Our target is an esterase from Actinoplanes toevensis, or possibly one domain of it, and our binder is a nanobody, numbered sequentially along its chain. Every structure and binding effect we discuss is computed, not measured in a laboratory.

The target: MVGWSDAGLDDLAFAARHPGAVDRVALVSTPIPDGDPAFDLSEMTAKALLLFGAKEPRTGSRHGTWWQRHLPNARLEMNPAGDHDLLTPMWTRVLSHLAPRCKR

The starting design: QVQLVESGGGLVQPGGSLRLSCAASGFTFSDYDMYWVRQAPGKGPEWLSHMDPSGNSAKYTDSVKGRFTISRDNAKNTLYLQMNSLKPDDTAVYYCVALRFGYIIIAYWGQGTQVTVSS

Predicted starting complex, target first:
């Protein structure tokens, strides 16, 4: 059964309220919310990396496209071999996305 | 308010040692995976080391294995990096990073502390 707690939505609400502190988030096999979120998802303007596995039986491509459609600044990456443990093989990709944007 | 504050950086000669600290507040430190990341001039960030929330598992990138040791004290909400056998290539700003894994992942970053290794 795929589900998730209010804590995950609270983290996303925090990101929406603090764009200066949180400009990047990652969603990994994240289910569509069970009910209406307590905040407007369009307010979460941080760059979102959406990682979903094509072989994931519960939170596959339909869930990924739902998030992409509802978040204003999201990039969906479907892993054709990805299953329930998508984070382990994609670890470097996730960290690279979350790193600070600055350099010279 | 979430805050991570690094300290202990400075100027040191090659072969020397430094100990970095990262004081955390505003979140439940013992729930977070902790990382040290450095960024040298003109380079992208390099993820050096990781320690799990309990402090029982540590991982290192090849360039620092055997020279650097990550540790944490959950009672004091503090992360450490012991750096030995320092080389000029270790010159960088060093950042403390906190992550909590789940369906949604956010990284919190400190301001950084400068480490300069020069003869």
């Amino acid at each position: 059964m795929v589900g998730w707690s209010d804590a995950g939505l609270d983290d996303l609400a925090f990101a929406a309220r603090h764009p200066g502190a949180v400009d990047r988030v990652a969603l990994v096999s994240t289910p569509i919310p069970d009910g209406d979120p307590a905040f407007d998802l369009s307010e979460m303007t941080a760059k979102a990396l959406l990682l979903f596995g094509a072989k994931e039986p519960r939170t596959g491509s339909r869930h990924g496209t739902w998030w992409q459609r509802h978040l204003p600044n999201a990039r969906l990456e479907m892993n054709p071999a990805g299953d329930h443990d998508l984070l382990t093989p994609m670890w470097t990709r996730v960290l690279s996305h979350l790193a600070p944007r600055c350099k010279r | 308010q979430v805050q991570l504050v690094e300290s202990g950086g400075g100027l040191v000669q090659p072969g020397g040692s430094l100990r970095l600290s990262c004081a955390a507040s505003g979140f439940t430190f013992s729930d977070y995976d902790m990382y040290w990341v450095r960024q040298a001039p003109g380079k992208g960030p390099e993820w050096l080391s990781h320690m799990d929330p309990s402090g029982n598992s540590a991982k290192y990138t090849d360039s620092v294995k055997g020279r650097f040791t990550i540790s944490r004290d959950n009672a004091k909400n503090t992360l450490y990096l012991q750096m030995n056998s320092l080389k000029p290539d270790d010159t960088a700003v060093y950042y403390c990073v906190a992550l909590r894994f789940g369906y949604i992942i956010i990284a919190y970053w400190g301001q950084g502390t400068q480490v300069t290794v020069s003869s």

The nanobody sits mainly on its CDR3 loop. Binder R100 forms a salt bridge with target D11, while Y103 and I105 make backbone hydrogen bonds with target V28 and A26. Binder Y35 and F101 lean on target W91, and the framework's W47 and W109 meet target L95, A99 and P100. We compare each candidate with the working design, the best so far.

## Candidate 1: Y103F+I104E

Binder Y103 touches target W4 and S29 through P31, and I104 lies among W4, G8, L12, L27 and T30. Here's what the pair does: it lowers predicted affinity, so we leave it. No reliable pose emerges. A charge in I104's greasy surroundings is the likely problem, though the swaps aren't separated.

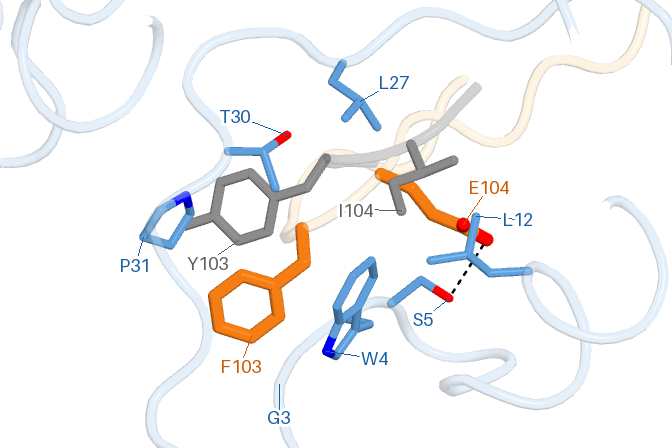
Y103F+I104E near target W4, L12 and L27, with old side chains gray, new ones orange and target residues blue. The close-ups each come from a single predicted structure, whose polar contacts are dashed; the discussion ignores those that don't recur across predictions.

## Candidate 2: I106F

Binder I106 rests against target D11, V22 and V25. Our calculations indicate that I106F strongly favors complex formation, and it enters the working design. The ring keeps D11 and V22. Binder R100 and I104 settle against D11 and L99 reaches W91, while Y103 loses its bond to V28. A broad ring may seat the loop better.

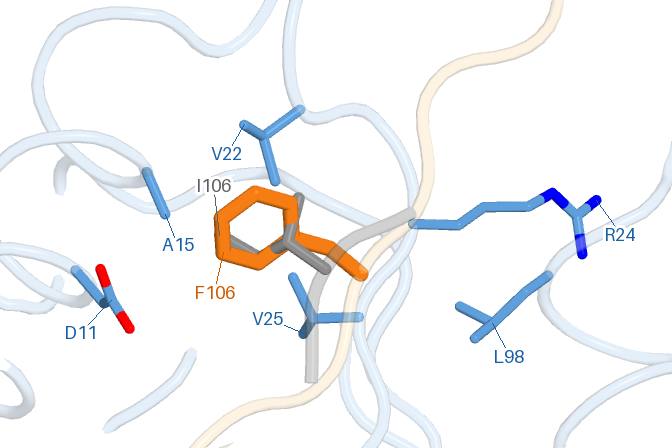
I106F beside target D11, V22 and V25.

## Candidate 3: D31N

Binder D31, in CDR1, has no lasting target contact. For the D31N variant, predicted binding stays about the same, and we keep D31. Asparagine makes no steady contact either, so this charge probably matters little.

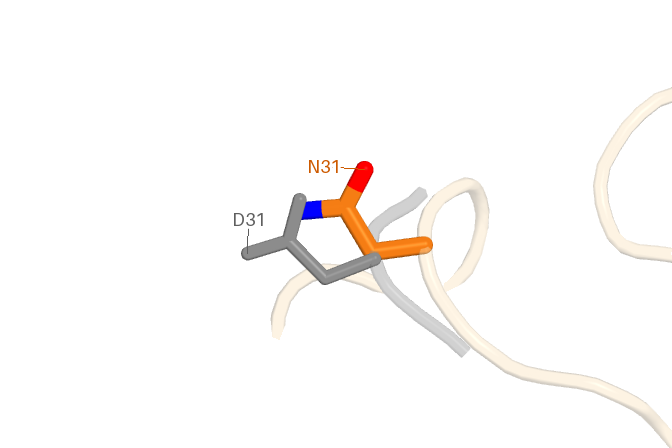
D31N, with no target residue near enough to draw.

## Candidate 4: F106R

Binder F106 lies against target D11 and V22. With F106R, predicted affinity declines sharply from the working design, so phenylalanine stays. Arginine forms a salt bridge with D11 and still touches V22, but binder I104 loses D11. The charge pair apparently cannot replace the ring.

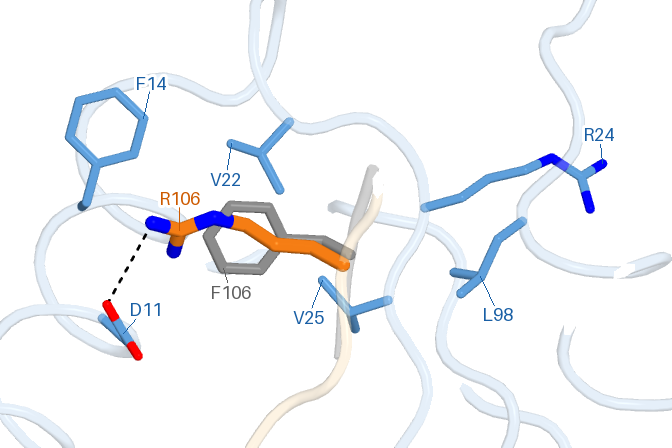
F106R near target D11 and V22.

## Candidate 5: Y32F+F101I

Binder Y32 has no steady contact, and F101 touches target W91. If we make both swaps, modelled binding improves, and both carry forward. F32 stays off the target, I101 keeps W91, and binder Y103 gains G8. A smaller side chain may fit better beside W91, but we can't divide the credit here.

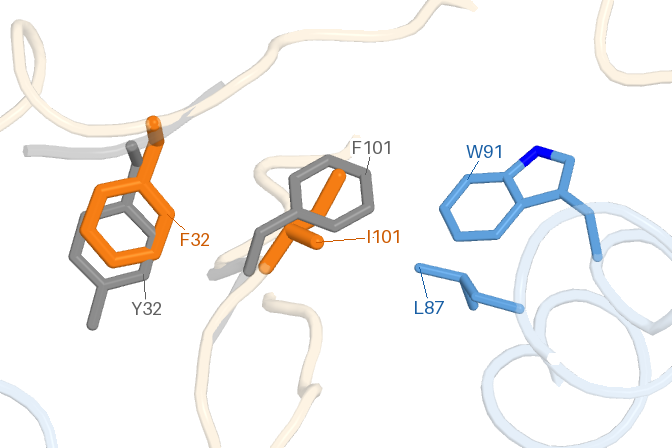
Y32F+F101I, shown with target L87 and W91.

## Candidate 6: Y103F+F106R

Binder Y103 now touches target G3, W4, G8 and P31 and hydrogen-bonds to G3 and T30, while F106 meets D11 and V22. For predicted binding, this pair is very detrimental, and we drop it. F103 loses the G3 bond, and R106 again pairs with D11. Since F106R alone fared badly, it could account for the loss.

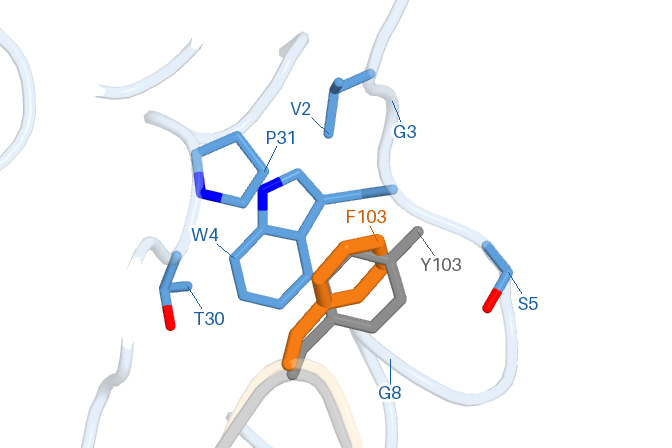
Y103F near target G3, W4, T30 and P31.

## Candidate 7: Y103H+I105K

Binder Y103 lies by target W4 and P31; I105 bonds to the backbone of A26 and touches L87 and V94. Here's what these swaps do: they greatly lower predicted affinity, so neither stays. The complex has no dependable pose. Lysine probably suits that nonpolar patch poorly, though histidine may contribute.

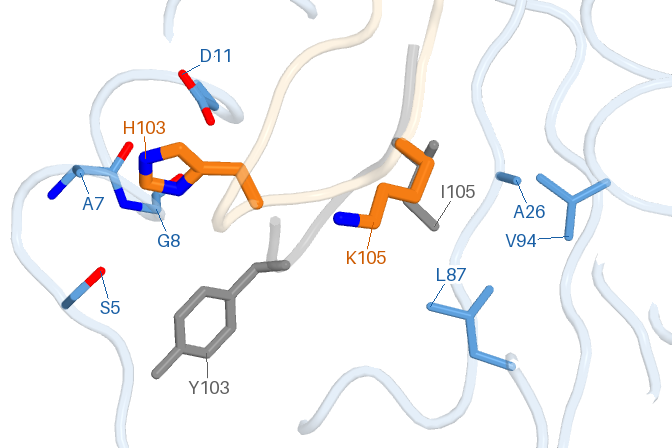
Y103H+I105K laid onto the earlier design's pose, near target G8, A26, L87 and V94.

## Candidate 8: R100H+A107I

Binder R100 holds its salt bridge with target D11, and A107 touches L98. Our calculations indicate that the pair strongly disfavors complex formation, and we set it aside. Histidine makes a hydrogen bond to D11 in place of the bridge. I107 reaches A99, but binder W109 loses its bond to L98's backbone. Lost charge, added bulk or both could be responsible.

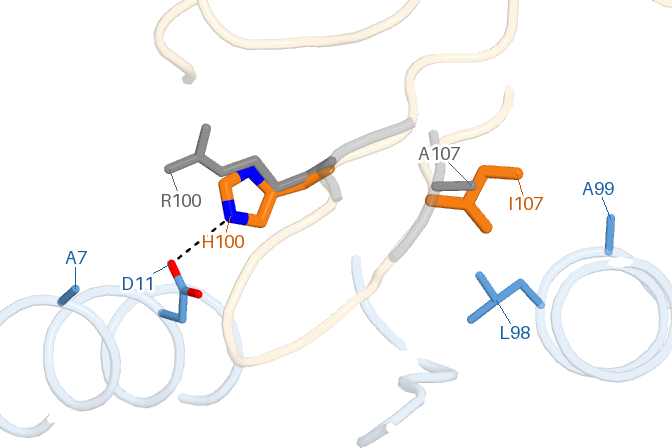
R100H+A107I with target D11, L98 and A99.

## Candidate 9: Y103R

Binder Y103 bonds to target G3 and T30 and leans on W4, G8 and P31. For Y103R, computed binding is essentially unchanged, so tyrosine remains. Arginine keeps both bonds and still touches W4 and P31. Its long side chain seems able to stand in for a ring here.

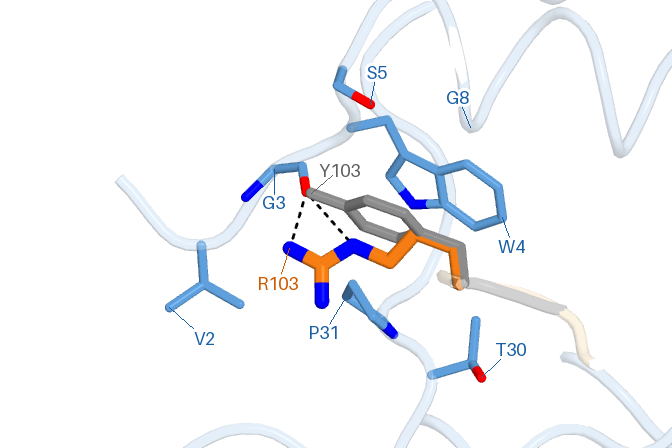
Y103R among target G3, W4, T30 and P31.

## Candidate 10: L99I+Y103F

Binder L99 touches target W91, and Y103 lies by W4, bonded to G3 and T30. Predicted affinity improves over the working design, and we adopt both swaps. I99 keeps W91. F103 gives up the G3 bond but adds packing against S5 and T30. The hydroxyl looks dispensable, though either swap could supply the gain.

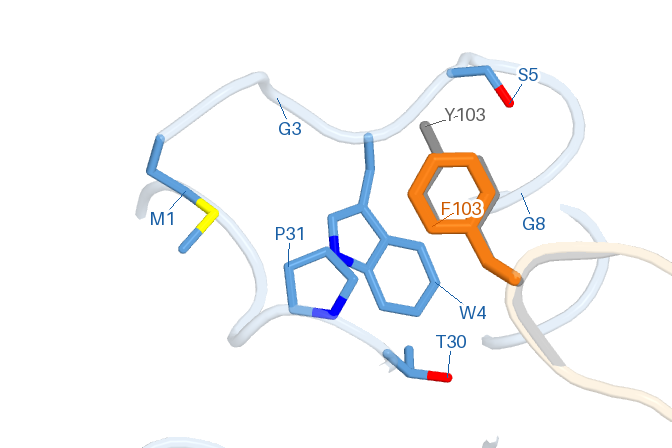
Y103F beside target W4, S5, G8, T30 and P31.

## Candidate 11: R100Y+Y108D

Binder R100 pairs with target D11, while Y108 only grazes F14, A21 and V22. If we make these swaps, modelled binding is badly compromised, so we keep neither. Y100 finds no steady partner, D108 just brushes G20 and A21, and binder F103 loses G8 and P31. The missing salt bridge is a plausible cause, although it isn't isolated.

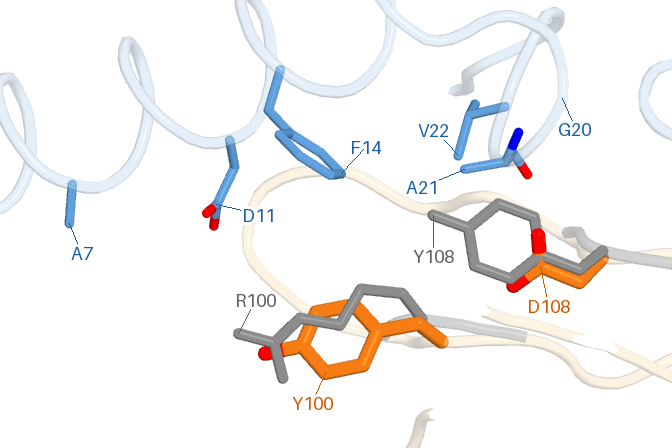
R100Y+Y108D near target D11, F14 and A21.

## Candidate 12: Y108L

Binder Y108 makes only glancing contact with target F14, A21 and V22. For predicted binding, Y108L is about neutral, and we retain tyrosine. Leucine rests on A21, and binder V2 reaches F14, H18 and A21, while I105 loses its packing against A26. These changes may cancel, or this edge may contribute little.

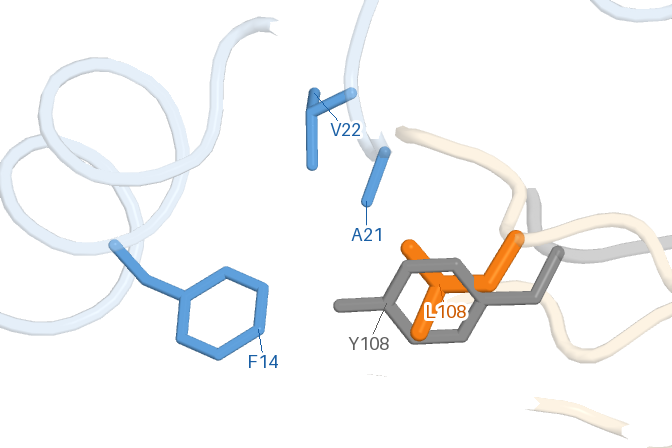
Y108L beside target F14, A21 and V22.

## Candidate 13: R100E

Binder R100 lies against target D11, charge to opposite charge. Here's what R100E does: it sharply lowers predicted affinity, so arginine stays. Glutamate puts a negative charge close to D11, probably turning attraction into repulsion. This single swap agrees with the histidine and tyrosine candidates, which also lose the salt bridge.

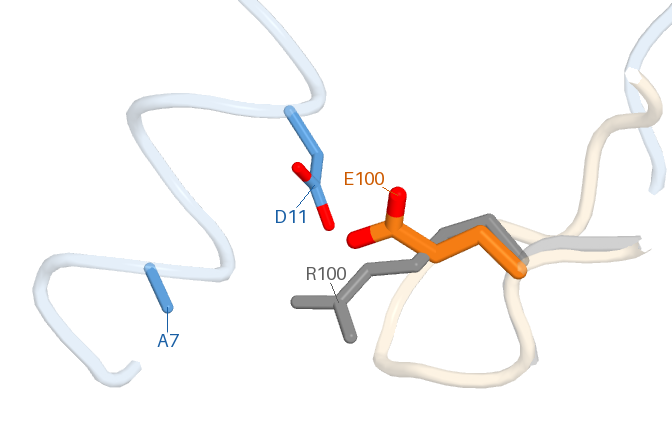
R100E near target A7 and D11.

## Candidate 14: F106M

Binder F106 touches target D11 and V22. Our calculations indicate that F106M strongly disfavors complex formation, and we discard it. Methionine touches the same residues, so the contacts don't explain the drop. With isoleucine and arginine also trailing phenylalanine, we infer that a flat, rigid ring matters.

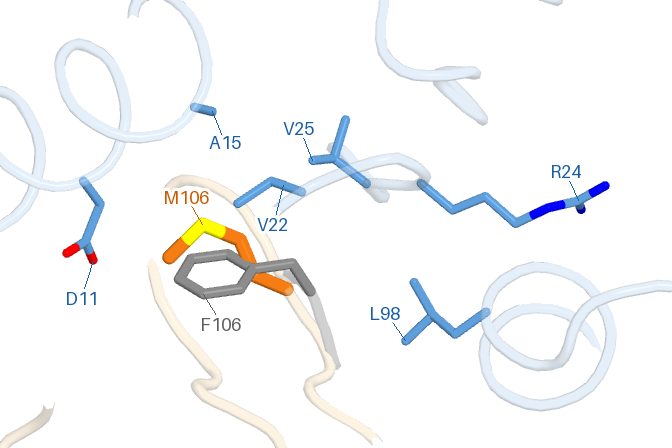
F106M against target D11 and V22.

## Candidate 15: I101F

Binder I101 rests on target W91. For I101F, which restores the original residue, predicted binding deteriorates, so isoleucine remains. The ring touches L87 as well as W91, and binder Y35 regains W91, yet the extra contact doesn't pay. Isoleucine's compact shape may fit better, which suggests F101I helped in candidate 5.

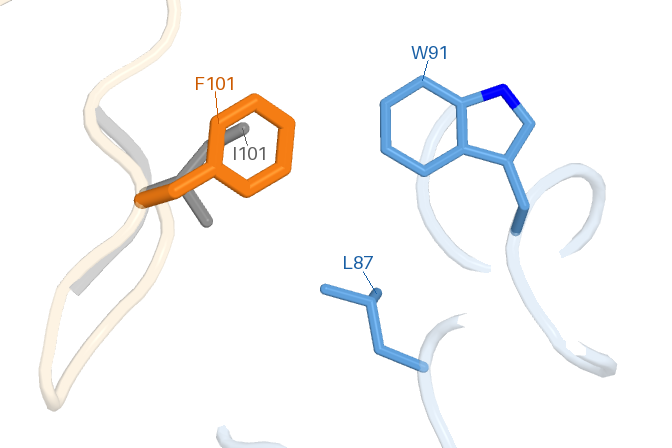
I101F beside target L87 and W91.

## Candidate 16: I99V

Binder I99 also touches target W91. With I99V, predicted affinity shows no real departure from the working design, and we keep isoleucine. Valine only skims W91 and L98, while binder I105 picks up W91, perhaps compensating.

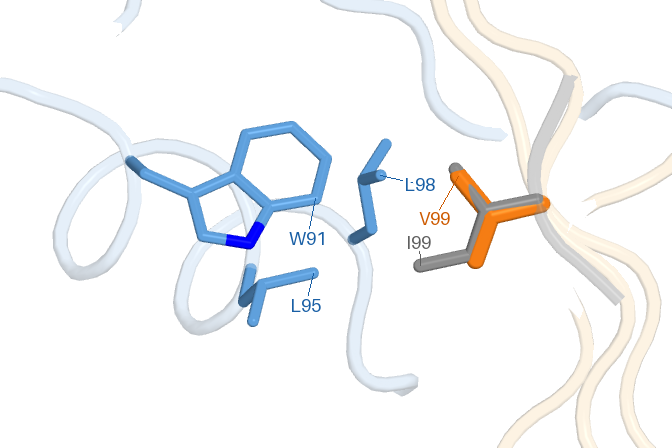
I99V near target W91, L95 and L98.

## What this target wants

The best design overall is candidate 10, carrying Y32F+L99I+F101I+Y103F+I106F. It is predicted to bind far better than the start, with a confidently modelled interface.

The final design: QVQLVESGGGLVQPGGSLRLSCAASGFTFSDFDMYWVRQAPGKGPEWLSHMDPSGNSAKYTDSVKGRFTISRDNAKNTLYLQMNSLKPDDTAVYYCVAIRIGFIIFAYWGQGTQVTVSS

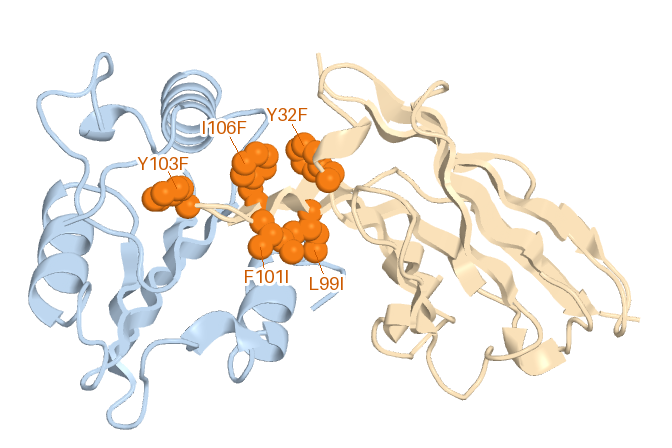
The final complex, with the target pale blue, the binder pale orange and side chains that differ from the start as orange spheres.

The predictions favor an interface carried by CDR3, with arginine at binder position 100 facing target D11 and phenylalanine at 106 against D11 and V22. Beside target W91, they prefer isoleucine to phenylalanine at 101 and accept isoleucine or valine at 99. Position 103, by target W4 and P31, accommodates phenylalanine, tyrosine or arginine. Binder I104 and I105 seem best left hydrophobic, though that evidence comes from paired swaps. The swaps tried singly at 31 and 108 make little difference.

The predictions argue against giving up the positive charge at 100, replacing the ring at 106 even to gain a salt bridge, and, more tentatively, putting charges at 104 or 105.